The starting design was a 66-residue minibinder whose two helices lay against the tRNA threonylcarbamoyladenosine biosynthesis protein TsaE from a Spirochaetales bacterium. Structures and outcomes here were computed, not measured, with each effect on binding judged from a model's assessment of the interface.

Target sequence, possibly one domain of the protein: MTTEILPDLKALRNFGKRFAKGLAPGAIVLLDGPLGSGKTTLCQILAQELGVAELLSSPSYALIQEYSGRCPVFHMDLYRLGGEEEFELIGGPEYLDCGGICLIEWGQRLGRSFWGPEVLTIELDFQERGRIVRWQGARP

Starting binder: NLEELKRRLKAVVEQIKELTREKVAVYFKYGGDVPEEIVEEYARKLGALNEEKERIFEEYFEEKAR

Backbone model:
């Protein structure tokens, strides 16, 4: 587990660019942190580095948005889900296993035991000025 | 009513699953250099299905909250 202080948006972009270089098809990235911590912004940065041309929007109403970069990219926001059963109902597990890259906000809604050890994790939080990021599993 | 919404949702999700698997396979076949027109065709088909899934899930969520 690695920690880095991100004093501004430029630092967040640079972190996202570095993190994306380690992503391969089939990767699952869990982004965690409080509302407003920058999870969706980081997802936008990661997707851009993966070659996605359109700007990612929050998938809160859609829950899962599909994009095309150098491989398929799936952006999920699980905030509204009650749990694993509803994740199955919306077809969520298929995206984890099909060979694209998943960027998942609020993955803890499914419980910690749902996610295997191979997932990549990014935790964002507020800092006095800017953000602090904790991350694990990049470029395994 | 929840059961009917679940059935409709499952039907749309199955169509999405099939197309998504095809899309990923196409990306692997082309090594990521998929012709633009093929990318756009999958985006159009999946976009329409995902819009329908969205509508059904919103109805499901509203009904469940009652």
């Amino acid at each position: 587990m690695t920690t880095e202080i991100l004093p501004d948006l430029k630092a967040l972009r640079n972190f996202g660019k570095r993190f994306a270089k380690g992503l391969a098809p089939g990767a699952i990235v869990l982004l965690d942190g409080p509302l407003g911590s920058g999870k969706t912004t980081l997802c936008q940065i990661l997707a851009q580095e993966l070659g996605v041309a359109e700007l990612l929007s929050s998938p809160s109403y859609a829950l899962i948005q599909e994009y095309s970069g150098r491989c398929p990219v799936f952006h999920m926001d699980l905030y509204r889900l009650g749990g694993e059963e509803e994740f199955e109902l919306i077809g969520g597990p298929e995206y984890l296993d099909c060979g694209g890259i998943c960027l998942i906000e609020w993955g803890q809604r499914l419980g910690r035991s749902f996610w295997g050890p191979e997932v990549l994790t990014i935790e964002l939080d507020f800092q006095e000025r800017g953000r602090i990021v904790r991350w694990q599993g990049a470029r395994p | 009513n929840l059961e009917e919404l679940k059935r409709r949702l499952k039907a749309v999700v199955e169509q999405i699953k099939e197309l998504t698997r095809e899309k990923v396979a196409v990306y692997f076949k082309y090594g990521g250099d998929v012709p633009e027109e093929i990318v756009e065709e999958y985006a159009r088909k999946l976009g329409a299905l995902n819009e329908e899934k969205e509508r059904i899930f919103e109805e499901y969520f509203e009904e469940k909250a009652r």

The binder's first helix ran from target L89 and I90, past F74 and Y95, to the loop around P72. Its second helix crossed target E66 and A62 and made salt bridges to R80 and E86. Each trial swapped binder residues in the baseline, the best design up to that point.

Trial 1 combined T20L and Y60R. T20 had rested against target F74 and Y95, while Y60 had hydrogen-bonded to target E86 and touched L89. The pair was predicted to weaken binding. The binder could no longer be placed reliably, so neither swap could be singled out.

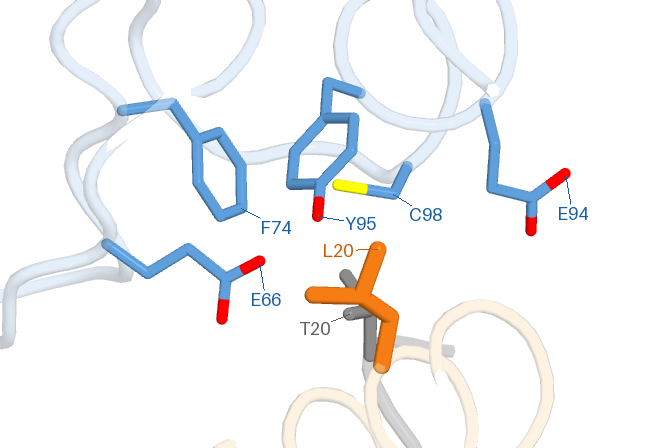
T20L near target E66, F74 and Y95, with the old side chain gray, the new one orange and target residues blue. These views use one predicted model apiece and draw its polar contacts as dashes; a bond that most other predictions lack is treated as absent in the text.

Trial 2 made the swap K53R, at a lysine that hydrogen-bonded to the backbone of target I90. The predicted effect was positive, and this became the baseline. Arginine kept that bond, added one to target Y95 and lay against I64 and I90. Its broad, flat guanidinium group probably bridged neighbors that lysine's single amine could not.

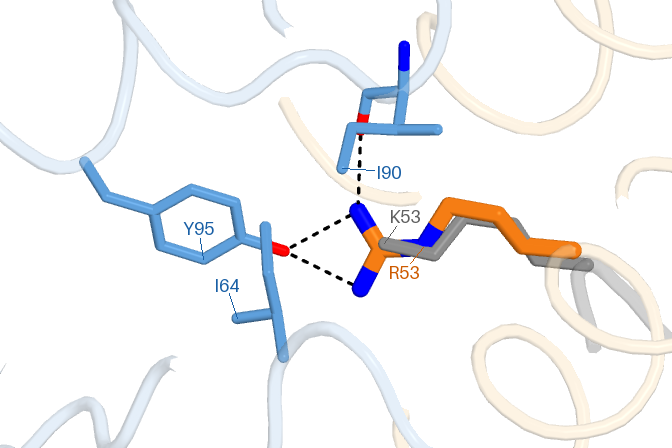
K53R with target I64, I90 and Y95.

Trial 3 paired E54D with F61L. E54 had touched target Y61 and bonded to the backbone of A62, whereas binder F61 only grazed target R80. Together they were predicted to strengthen binding, and both were kept. D54 bonded to the backbone of target L63, binder L61 settled against R80, and R53 moved its backbone bond from target I90 to I64. The shorter side chains may have seated the helix better, though their shares could not be separated.

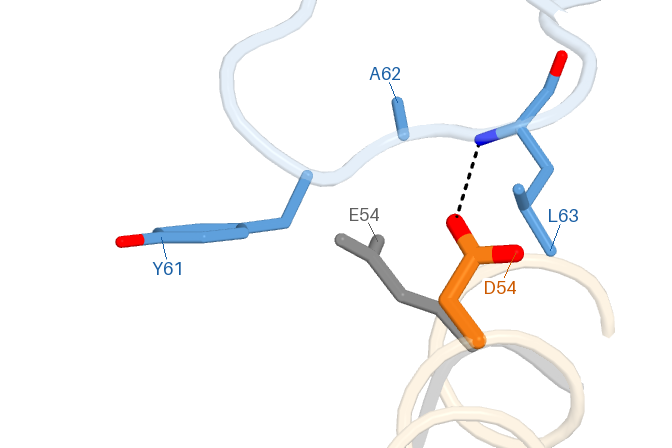
E54D with target Y61, A62 and L63.

Trial 4 tested L9F and I16L. L9 had touched target L89, and I16 had brushed target E66 and Y95. Predicted binding was essentially unchanged, so the baseline stood. F9 additionally reached target I90 and L16 stayed peripheral, but D54 lost its backbone bond, perhaps offsetting any gain.

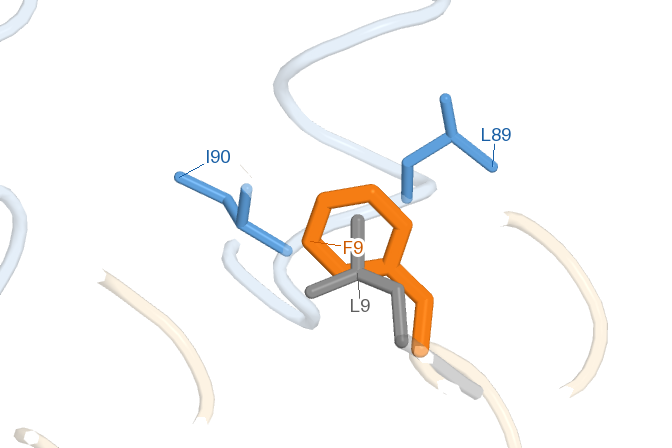
L9F with target L89 and I90.

Trial 5 was Y60F, at a tyrosine that by then lay against target E86 and L89 without a hydrogen bond. The predicted effect was neutral, and the swap was not kept. Phenylalanine touched the same residues, suggesting that the hydroxyl was dispensable.

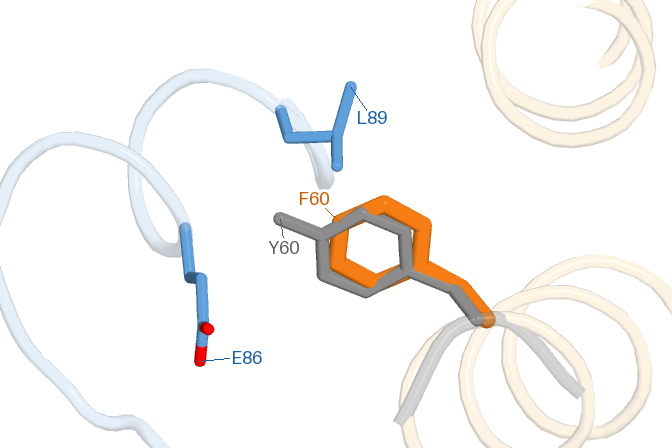
Y60F with target E86 and L89.

Trial 6 replaced the same ring, beside target E86 and L89, through Y60E. This was predicted to weaken binding. Glutamate gave up the ring's contacts and brought a negative charge close to target E86, so lost nonpolar cover and repulsion probably both contributed.

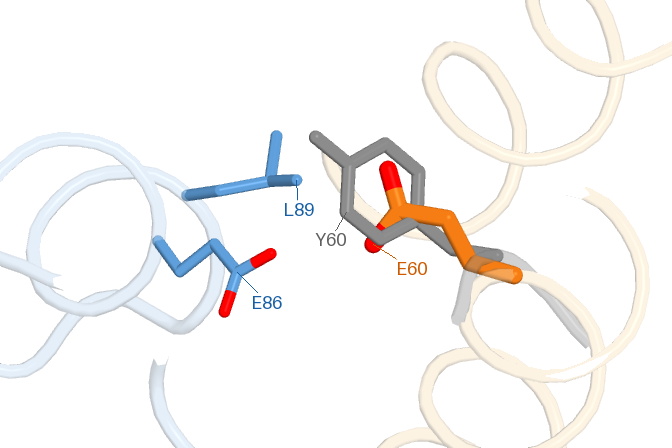
Y60E with target E86 and L89.

Trial 7 combined R53Y and F57W. R53 had bonded to the backbone of target I64 and touched I90, while F57 nestled among target L63, L81, E86 and I90. The predicted effect was strongly negative, and no dependable binding arrangement emerged. Tyrosine may have failed to replace arginine's bonding, or tryptophan may have overfilled the pocket.

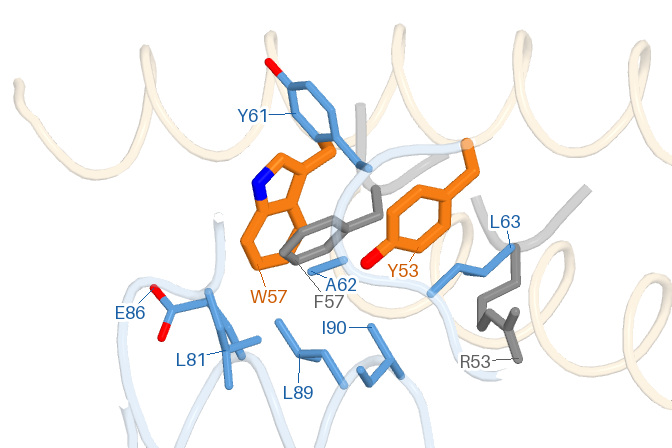
F57W and R53Y with target residues including L63, L81, E86 and I90.

Trial 8 brought together Y27F and A43D. Y27 had hydrogen-bonded to target S68 and covered R70, C71 and P72, while A43 had no lasting contact. The pair was predicted to strengthen binding and entered the baseline. F27 still covered the loop, and D43 took over the bond to S68. Dividing these jobs between a ring and a carboxylate plausibly helped, although neither swap was tested alone.

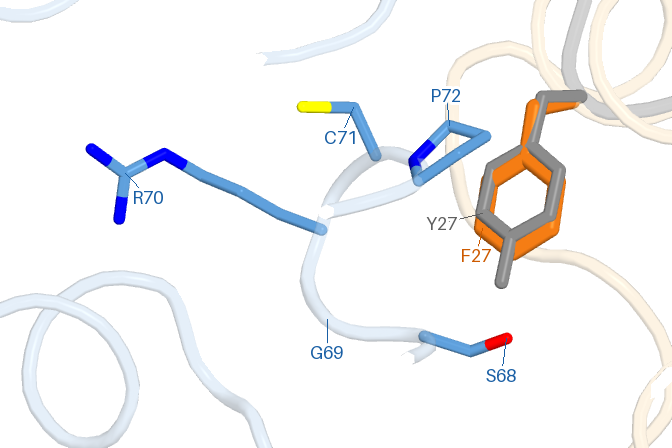
Y27F with the target stretch from S68 to P72.

Trial 9 tested V24P and K64Y. V24 had sat against target P72, C98 and G99, and binder K64 had formed a salt bridge with target E86. Binding was predicted to weaken sharply. Neither new residue held a contact, and binder K23 and F27 lost part of their hold on the P72 loop. Proline lacks the backbone NH that a helix needs and may have distorted this one, but the salt bridge vanished too.

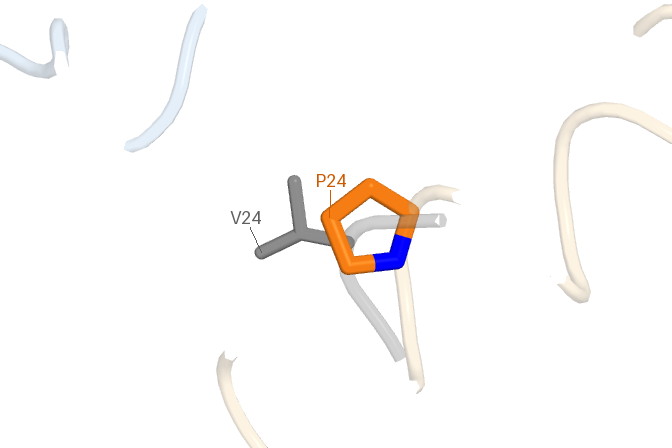
V24P with the old binder laid onto the new pose, and no target residue close enough to draw.

Trial 10 was N50T, at an asparagine that by then only skimmed target I64, Q65, E66 and Y95. The predicted effect was positive, and T50 was carried forward. Threonine also made only light contact, while binder T20 gained contact with target E66. A compact side chain may have let its neighbors settle, though the contacts gave no clear explanation.

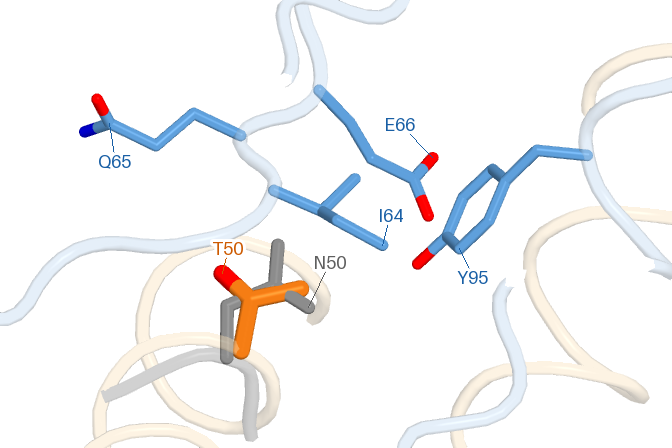
N50T with target I64, Q65, E66 and Y95.

Trial 11 introduced K17Y where lysine lay along target E94. The swap was predicted to weaken binding. Tyrosine still touched E94, but D54 on the other helix lost contact with target L63. The bulky ring may have shifted the binder, although the cause remained unclear.

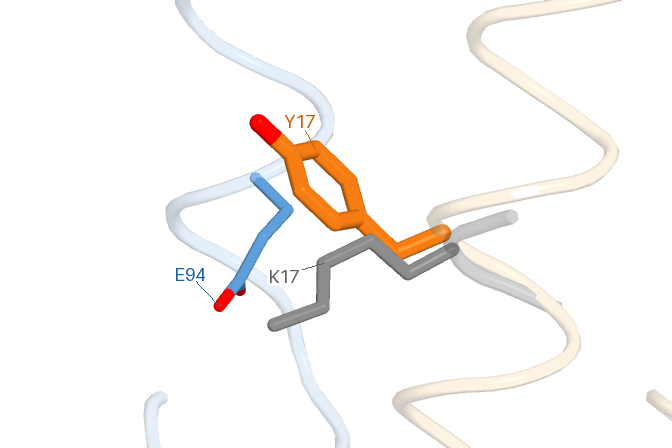
K17Y with target E94.

Trial 12 made the swap R21K, at an arginine by then only loosely touching target E94. No real change in binding was predicted, and R21 stayed. Lysine did form a salt bridge with E94, but such pairs often earn little when water competes for both charges.

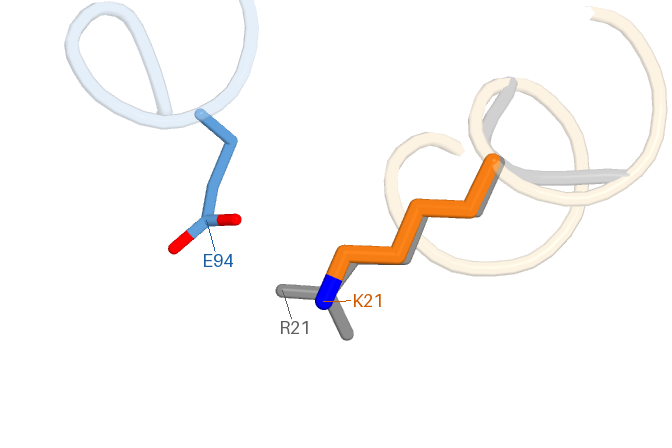
R21K with target E94.

Trial 13 was F27S, replacing the ring that covered target S68, R70, C71 and P72. Its predicted effect was negative. Serine reached only P72, and binder K23 lost both its contact with P72 and its bond to the backbone of target Y67. A broad side chain seemed necessary to hold this end down.

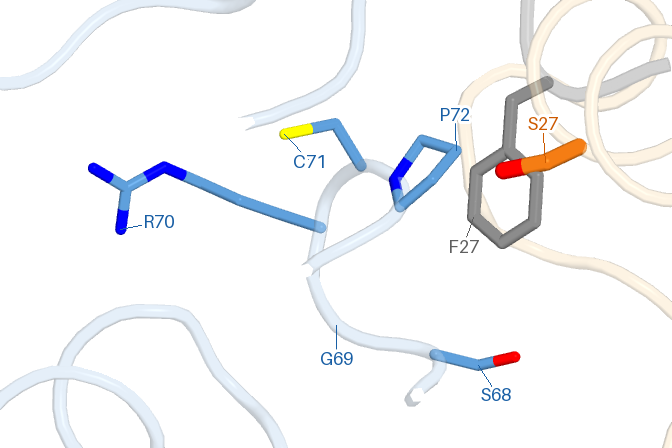
F27S with the target stretch from S68 to P72.

Trial 14 paired K17I, at the lysine beside target E94, with Y60F, at the ring on target L89. The predicted effect was negligible, and neither was adopted. I17 touched target E94 and Y95, and F60 stayed on L89. Binder K6 gained a salt bridge to target E85, but K23 and D54 lost their backbone bonds, possibly an even trade.

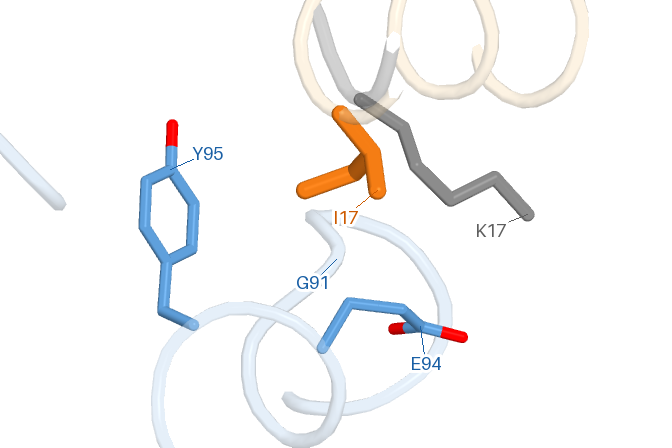
K17I with target G91, E94 and Y95.

Trial 15 applied E58A to a glutamate that formed a salt bridge with target R80. Predicted binding held about level, and the baseline was retained. Alanine hardly reached target Y61 or R80, so the bridge apparently contributed little.

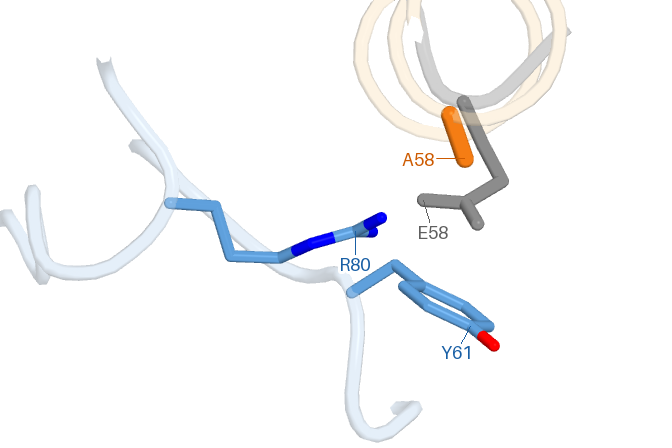
E58A with target Y61 and R80.

Trial 16 tested K17I alone, again replacing the lysine along target E94. The predicted effect was neutral, and K17 remained. The contacts shifted as in trial 14. Since isoleucine was tolerated, tyrosine's penalty in trial 11 more likely came from size or shape than from lost charge.

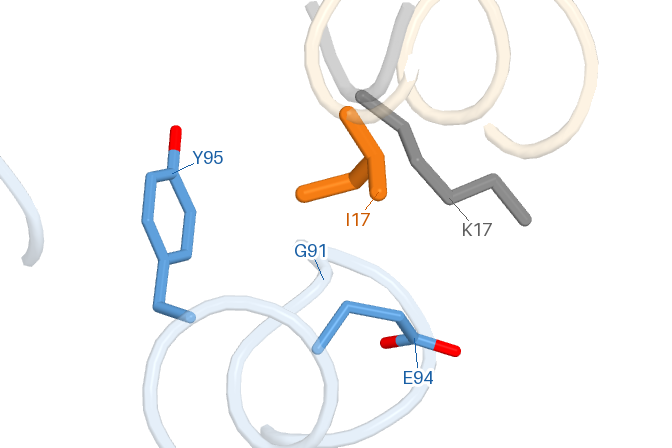
K17I alone with target G91, E94 and Y95.

Trial 17 was L5Y, at a leucine with no persistent target contact. It left predicted binding about the same and was not kept. Tyrosine found no partner either, as expected for a position outside the interface.

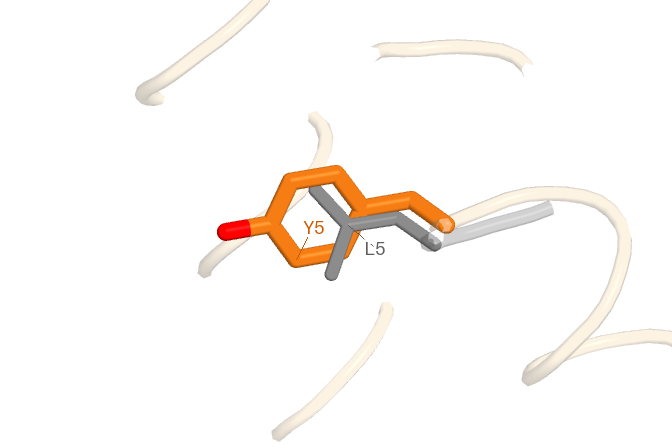
L5Y, with no target residue close enough to draw.

Trial 18 made the swap T50K, where threonine lightly touched target I64, E66 and Y95. It was predicted to weaken binding greatly. Lysine formed a salt bridge with E66, yet binder T20 lost contact with that residue and K23 came away from target Y67 and P72. The long side chain probably disturbed its neighbors at a cost the bridge could not repay.

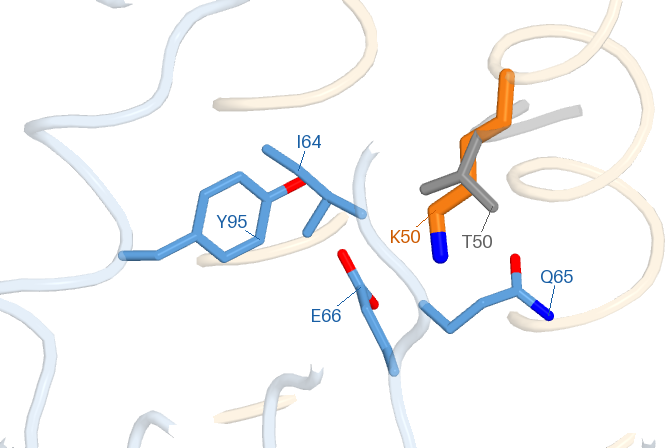
T50K with target I64, Q65, E66 and Y95.

The best design overall was the baseline from trial 10, carrying Y27F, A43D, N50T, K53R, E54D and F61L. Its interface was modelled with confidence, and it was predicted to bind far better than the start.

Final binder: NLEELKRRLKAVVEQIKELTREKVAVFFKYGGDVPEEIVEEYDRKLGALTEERDRIFEEYLEEKAR

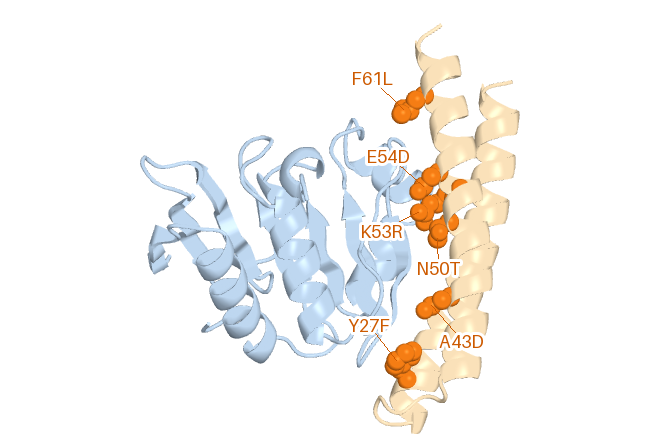
The final complex, with the target pale blue, the binder pale orange and side chains that differ from the start as orange spheres.

For this target, the predictions favored nonpolar cover at both ends of the site, with hydrogen bonds between. At one end, binder F27 and V24 covered the target's P72 loop, beside K23 and D43 bonding to target S68. At the other, binder F57 sat among target L63, L81 and I90, and position 60 suited either tyrosine or phenylalanine against target L89. Between them, the favored residues were arginine at binder 53, bonding to target Y95 and the I64 backbone, and a compact threonine at 50. Aspartate at 54, which reached the target's L63 backbone, was favored together with leucine at 61.

The predictions argued against an acid at binder 60, a small residue at 27, tyrosine at 17 and especially lysine at 50. Proline at 24 with tyrosine at 64, larger rings at 53 and 57 together, and leucine at 20 with arginine at 60 were also disfavored, though tested only as pairs. Salt bridges to target E94 and R80 made little predicted difference, so the models favored a close fit over additional charge pairs.